Editing a nanobody against phosphocarrier protein FPr

The target is phosphocarrier protein FPr from Planctomycetaceae, possibly a single domain of it: MSPIAHMSGTALISRPVKLNLAQGLHIRACSRVVALVGGFDGQMRIRYGNRSADASSMFDLMQLAALPGADLVLEGQGDGAEAVLDALERFFSQTSESAE

The starting binder is a nanobody (VHH) of 125 residues: DVQLVESGGGLVQPGGSLRLSCAASGRISDNTYIGWFRQAPGKEREFVVAINGGGSTYDAVSLEGRFTISRDNAKNTVYLQINSLRPEDTAVYYCASFVLRSRRYLNYPSSYDYWGQGTLVTVSS

The two are predicted to dock like this:
């Protein structure tokens, strides 16, 4: 649930990305997503078709079951959302999660 | 290629409820966003709420959850439920849509390619 004062005046952004990680959105990749979102004071979602995940929730992310090549949509709201979206897009563009 | 027709506007009393409909024709996909905007007299068009083809919803922070969007895929129709109506909710309400192909700002009217003609909601005692 988005608090009103937290999000006043900020853009609500939707960005398509492709999941290039060779192992898909497996448990270590989900953990990395949570870490990249960590500290962000806003809303961040990842959508796969008609499934949606809170990007700060390991359980939600694992439930997406996104395979390599999946077309994802990143959706963010809050101050600093563009930086988090950029980091997530860079991570998903890699073929290996070894960059962390 | 998409036509949008709003309906359900009218005169209501403060504290009442109203449901607006947005009937869409044409192609609707999982990446189609449908949003509601409103324009009060003398003010700029304001984002209210949006829904995508997968059912995810996105609200304007300032509206305090009084506005609920839903979708009936069988009827290709999106609904806006407005509860606890206040005089400041008086506005023309517009339905709009776009298909996500690149980054878009959901709360910017310029992100939306197709617009309905609007339906007037008047809240007065």
């Amino acid at each position: 649930m988005s608090p009103i004062a937290h999000m006043s005046g900020t853009a609500l952004i939707s960005r398509p990305v492709k999941l290039n990680l060779a192992q898909g959105l497996h448990i270590r990749a989900c953990s990395r997503v949570v870490a990249l979102v960590g500290g962000f004071d806003g809303q961040m979602r990842i959508r796969y078709g008609n499934r949606s995940a809170d990007a700060s929730s390991m359980f939600d992310l694992m439930q997406l079951a996104a395979l390599p090549g999946a077309d994802l949509v990143l959706e963010g709201q809050g101050d600093g959302a563009e930086a988090v979206l950029d980091a997530l897009e860079r991570f998903f563009s890699q073929t290996s999660e070894s960059a962390e | 290629d998409v036509q949008l027709v709003e309906s359900g506007g009218g005169l209501v009393q403060p504290g009442g409820s109203l449901r607006l409909s947005c009937a869409a024709s044409g192609r609707i996909s999982d990446n189609t966003y449908i949003g509601w905007f409103r324009q009060a007299p003398g003010k700029e068009r304001e984002f209210v709420v949006a829904i995508n083809g997968g059912g995810s919803t996105y609200d304007a922070v300032s509206l305090e959850g009084r506005f609920t969007i839903s979708r009936d895929n069988a009827k290709n129709t999106v609904y806006l439920q407005i509860n606890s109506l206040r005089p400041e909710d008086t506005a023309v309400y517009y339905c709009a849509s776009f298909v996500l192909r690149s980054r878009r700002y959901l709360n910017y009217p310029s992100s939306y390619d197709y617009w309905g003609q609007g339906t007037l909601v008047t809240v007065s005692s």

The site lies mostly on the target's beta strands. One stretch runs from L12 to P16, and neighbouring strands present R45, R47, S52, V73, E75 and Q77. Around them are T10 and N50 in loops and E82 in a helix. The binder's CDR3 lies along the L12 stretch, while CDR1 and CDR2 face the area around R47 and E75. Residues are numbered sequentially along each chain, not by an antibody scheme.

Nothing here is measured: the structures are predicted, and every effect comes from a computed score for the interface. Each variant is made from, and compared with, the best design so far, called the working design.

What happens when T57Y, Y58N and L100N are made together? In the binder's CDR2, T57 only grazes the target's R45, while Y58 rests on L12 and E75 and hydrogen-bonds to E75. In CDR3, L100 lies against the target's S14, P16 and V73. The modelled interface deteriorates, and the starting design stays. The variant has no reliable placement on the target. Trading an aromatic ring and a leucine for small polar groups probably costs nonpolar contact, but the three edits cannot be judged separately.

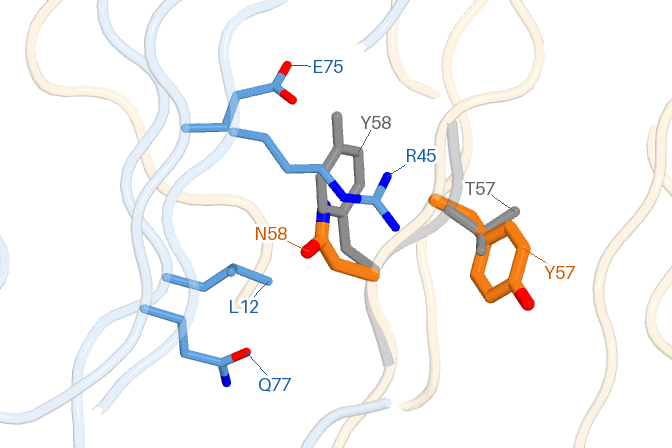
Y58N and T57Y near the target's L12, R45, E75 and Q77, with the variant laid onto the earlier design's pose, old side chains in gray, new ones in orange and target residues in blue. Each close-up shows one of several predicted models, with close polar atoms joined by dashes; the text follows the consensus of the predictions, so the two can differ.

How does N107D fare? The binder's N107, in CDR3, hydrogen-bonds to the backbone of the target's T10 and L12 and sits against L12. Predicted affinity is lower, and the edit is dropped. No dependable pose emerges. Aspartate has nearly the shape of asparagine, but it is charged and cannot donate a hydrogen bond, which may make it a poor neighbour for backbone carbonyls.

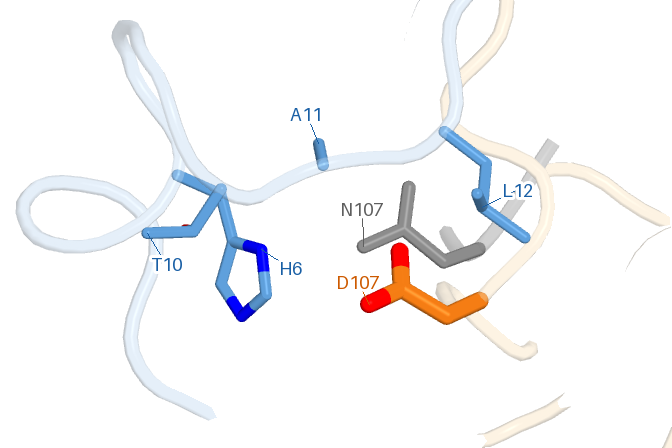
N107D beside the target's H6, T10, A11 and L12.

What about N107M, which puts a nonpolar side chain where the amide meets the target's T10 and L12? This variant is inferior by the score, so N107 stays. Again the binder cannot be placed with confidence. Methionine could in principle lie against a leucine, but it is longer and lacks the amide, suggesting that the spot suits a compact, neutral, polar group.

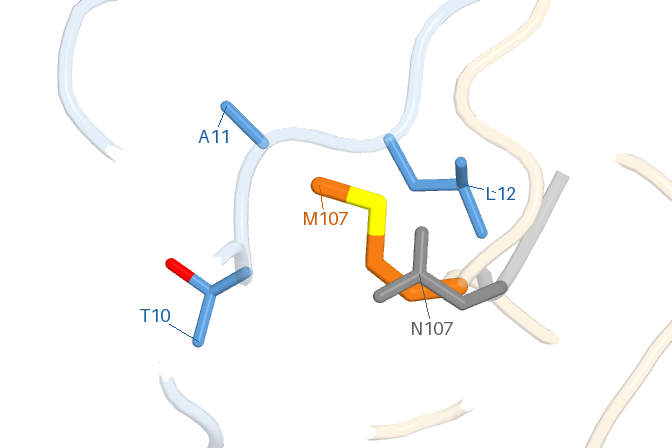
N107M with the target's T10, A11 and L12.

What does N52D do in CDR2, where the binder's N52 leans on the target's R47? Predicted affinity increases, and this variant becomes the working design. D52 keeps that contact and adds a salt bridge to R47. The charge pairing apparently outweighs two costs: the target's negative E75 is close by, and the binder's N31 loses its hydrogen bond to R47.

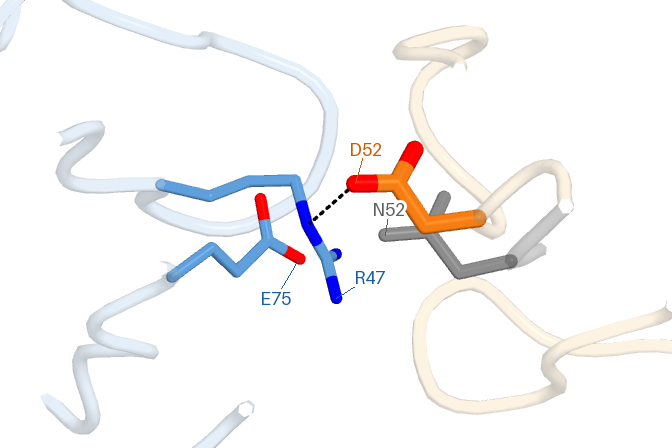
N52D near the target's R47 and E75.

What follows from Y58F, which removes only a hydroxyl? The binder's Y58 touches the target's L12 and hydrogen-bonds to E75. The modelled interface improves, and F58 joins D52 in the working design. The ring now rests against E75, and the backbone of the binder's T57 gains a hydrogen bond to the target's R45. Losing the hydroxyl may let this part of CDR2 settle more favorably, so a hydrogen bond seen in a model is not always worth keeping.

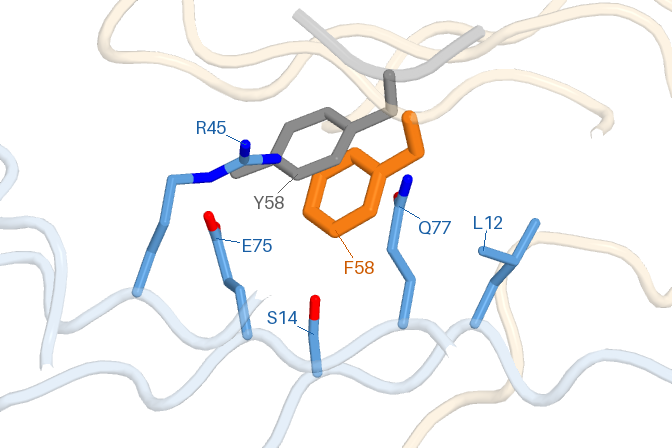
Y58F among the target's L12, S14, R45, E75 and Q77.

How does the design respond to G54D? The binder's G54, in CDR2, makes only faint contact with the target's R47 and N50. Predicted affinity decreases sharply, and the edit is not kept. D54 presses against both residues without forming a salt bridge, while the binder's D52 loses its packing against R47. In this version of the loop, the added side chain seems to disturb a neighbour without earning a charge pair of its own.

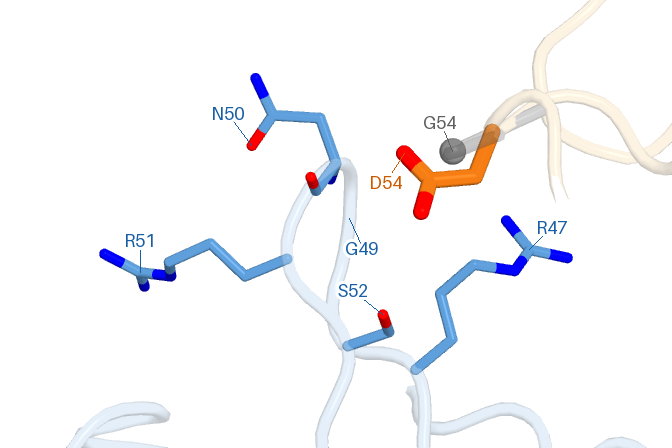
G54D beside the target's R47, G49, N50, R51 and S52.

What is the effect of Y33V in CDR1? The binder's Y33 lies against the target's S14 and hydrogen-bonds to both S14 and E75. The variant is far inferior by the score, so Y33 stays. The prediction finds no convincing pose. Valine is much shorter and has no hydroxyl, so it presumably cannot link these two target strands as tyrosine does.

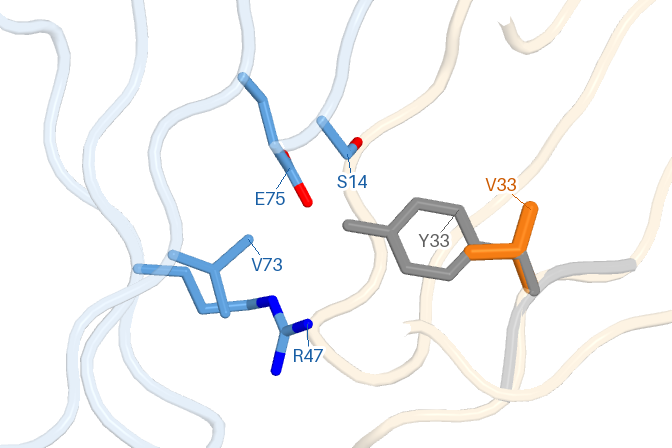
Y33V near the target's S14, R47, V73 and E75, with the variant laid onto the earlier design's pose.

Where does S56D lead? The binder's S56, in CDR2, contacts the target's R45 and hydrogen-bonds to S52. Predicted affinity is about the same, and the working design keeps its serine. D56 preserves both contacts and adds a salt bridge to R45, but it also sits near the target's E75, and the binder's Y105 loses its packing against E82. Attraction and repulsion may roughly cancel.

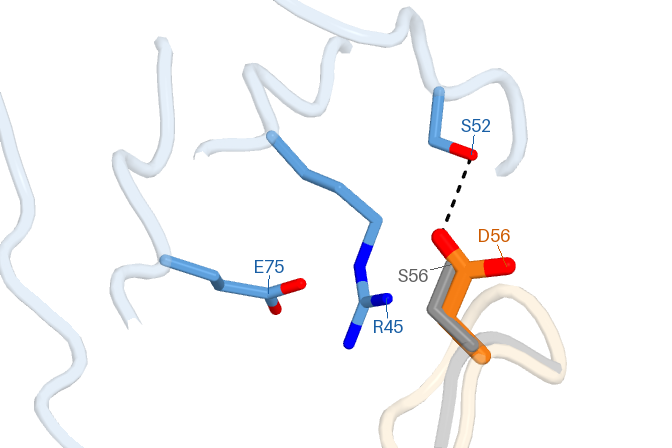
S56D with the target's R45, S52 and E75.

What do F58Y, D59G and N107I do in combination? The binder's F58 rests on the target's E75, D59 brushes L12 and Q77, and N107 touches L12 and hydrogen-bonds to the backbone of T10. The modelled interface deteriorates badly, and none of the edits is kept. No trustworthy pose remains. Restoring the hydroxyl at 58 and replacing N107 are both plausible causes, given the earlier variants, but the share of each edit is unknown.

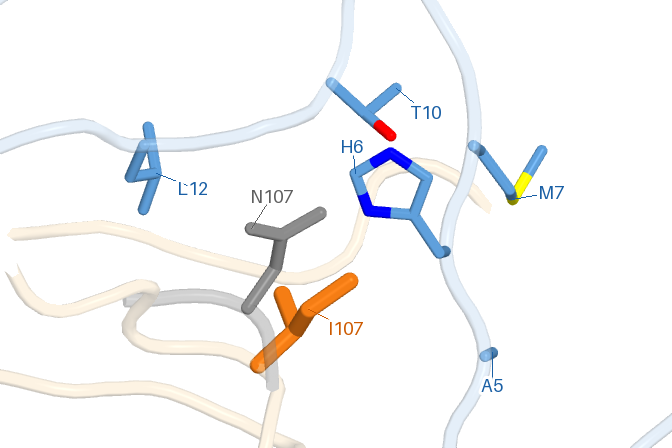
N107I near the target's A5, H6, M7, T10 and L12.

How does D30E compare? The binder's D30, in CDR1, hydrogen-bonds to the target's R47 through its backbone. The score is essentially unchanged, and D30 stays. E30 makes the same bond, which is probably why a slightly longer acidic side chain matters so little.

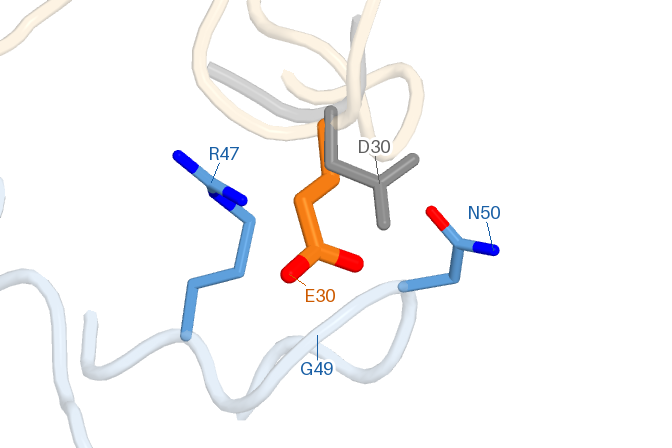
D30E beside the target's R47, G49 and N50.

What happens with D52N, a return to the original residue? The binder's D52 lies against the target's R47 and forms a salt bridge with it, close to E75. Predicted affinity is much lower, so D52 is retained. N52 hydrogen-bonds to E75 but gives up the contacts with R47. Both directions of this swap now suggest that a negative charge here is worth its nearness to E75.

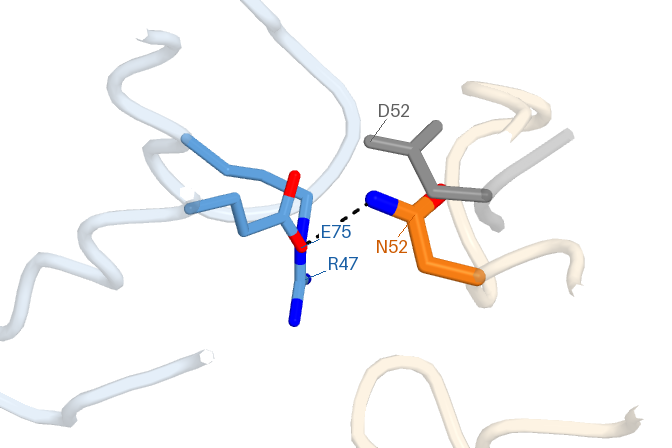
D52N near the target's R47 and E75.

What does S56G bring, removing the side chain that touches the target's R45 and hydrogen-bonds to S52? The variant is superior by the score and becomes the working design. G56 itself scarcely reaches R45, and the gains appear elsewhere. The binder's Y33 adds a hydrogen bond to R47 and packs against E75, and the backbone of T57 bonds to the target's Q77. Glycine's small size and flexibility may let the surrounding residues fit more closely, which seems to matter more than the contacts serine or aspartate can make here.

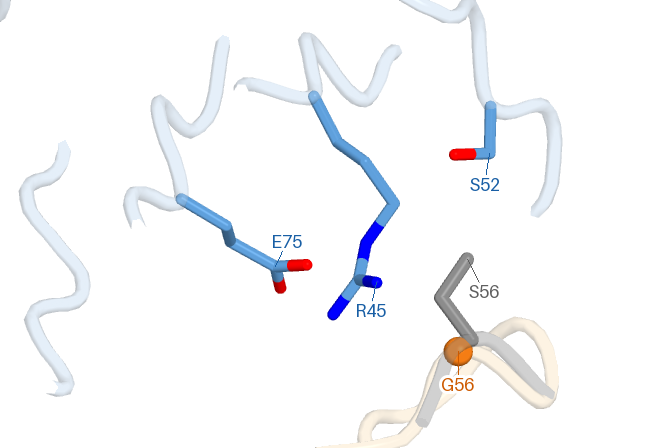
S56G with the target's R45, S52 and E75.

How does G54D fare with G56 in place? The binder's G54 still only skims the target's R47 and N50. Predicted affinity decreases, and G54 stays. This time D54 does form a salt bridge with R47, as well as touching N50, so the contacts do not explain the decline. One possibility is that the loop pays a conformational price for losing this glycine.

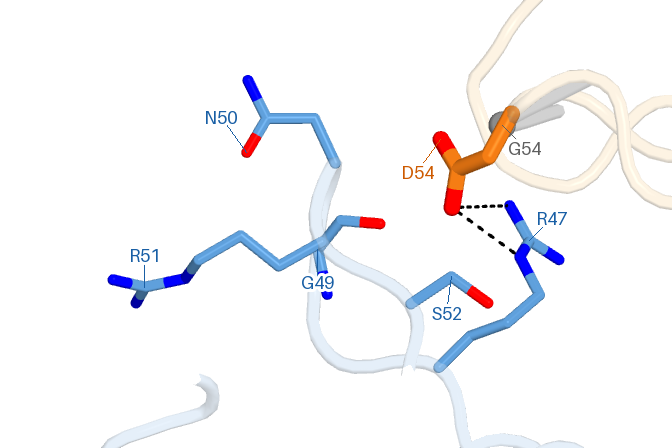
G54D with the target's R47, G49, N50, R51 and S52.

What is the result of R104G in CDR3? The binder's R104 meets the target's S14 through a hydrogen bond between their backbones. The modelled interface deteriorates markedly, and the edit is discarded. G104 keeps that bond, and N107 regains one to the backbone of the target's T10. However, the binder's T57 and F58 lose their contacts with Q77, and R103 comes away from I13. Glycine may loosen CDR3 enough to shift the whole binder.

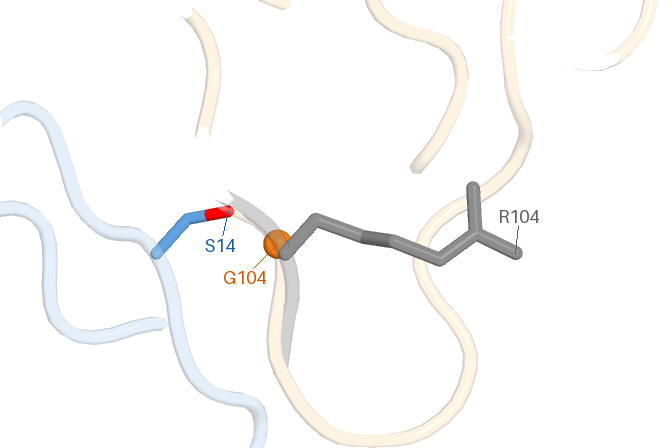
R104G beside the target's S14.

What does G53P do in CDR2, where the binder's G53 lies just within reach of the target's R47? Predicted affinity holds about level, and the working design is unchanged. The proline ring packs against R47, but the binder's D30 loses its backbone bond to R47, D52 its packing on R47, and Y33 its packing on E75. The edit appears to trade one set of contacts for another.

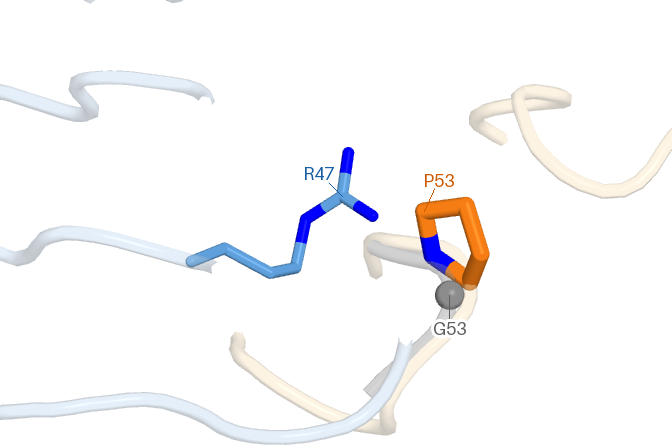
G53P next to the target's R47.

What happens when G53P, G54D and Y105E are combined? The binder's two glycines lightly touch the target's R47, with G54 also near N50. In CDR3, Y105 rests on the target's I13 and E82 and hydrogen-bonds to E82. The modelled interface improves, and all three edits enter the working design. P53 lies against R47, while D54 touches N50 and forms a salt bridge with R47 as D52 loses its own. The binder's D59 gains a backbone hydrogen bond to the target's Q77, and R103 loses its packing against R15. E105 gives up the tyrosine's contacts and sits near the like-charged E82, which does not look helpful. Proline may shape the loop so that it accommodates D54, but Y105E is never tested alone, and the gain belongs to the set.

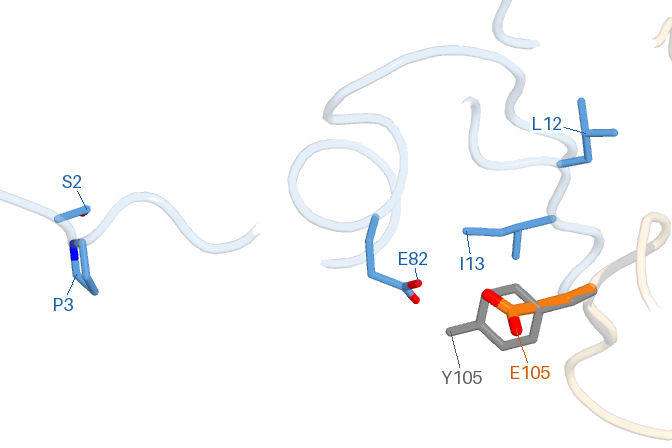
Y105E near the target's S2, P3, L12, I13 and E82.

How does R104S fare, placing a small polar residue where the binder's backbone bonds to the target's S14? Predicted affinity is far lower, and R104 stays. The binder no longer has a well-defined pose. Both glycine and serine do poorly here, which a backbone contact alone does not explain. The arginine side chain may help hold CDR3 in shape.

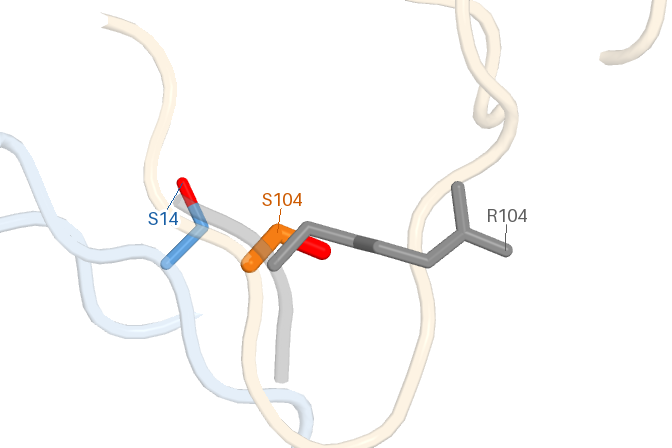
R104S beside the target's S14.

The best design overall carries N52D, G53P, G54D, S56G, Y58F and Y105E. It is far superior to the start by the score, and its interface is predicted with confidence. Its sequence is: DVQLVESGGGLVQPGGSLRLSCAASGRISDNTYIGWFRQAPGKEREFVVAIDPDGGTFDAVSLEGRFTISRDNAKNTVYLQINSLRPEDTAVYYCASFVLRSRRELNYPSSYDYWGQGTLVTVSS

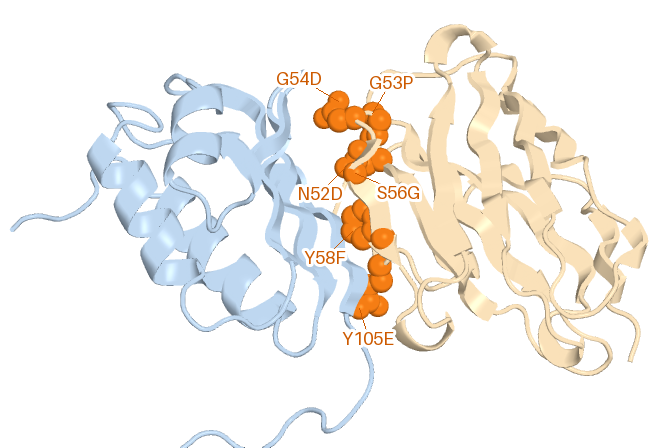
The whole final complex, with the target in pale blue, the binder in pale orange and the side chains that differ from the start as orange spheres.

Along the target's L12 to P16 strand, the predictions favor a CDR3 that pairs backbone to backbone, through the binder's R104 and L106. They favor keeping arginine at 104 and the compact amide of N107 against L12. The binder's F47, L100 and L106 supply nonpolar contact, and R103 forms a salt bridge with the target's E82, although none of these is tested alone.

Around the target's R45, R47 and E75, the predictions favor tyrosine at binder position 33, bonding to S14, R47 and E75, and phenylalanine at 58, resting on L12, E75 and Q77. They also favor glycine at 56 and well-placed negative charge facing the arginines. In the best design, D52 pairs with R45 and D54 with R47, while the backbone of T57 and D59 bonds to Q77.

The edits to avoid, by these predictions, are small residues at 33 or 104, acidic or nonpolar replacements at 107, and the loss of the charge at 52. Aspartate at 54 is favored only together with P53 and E105, and a new salt bridge is not enough by itself to raise predicted affinity.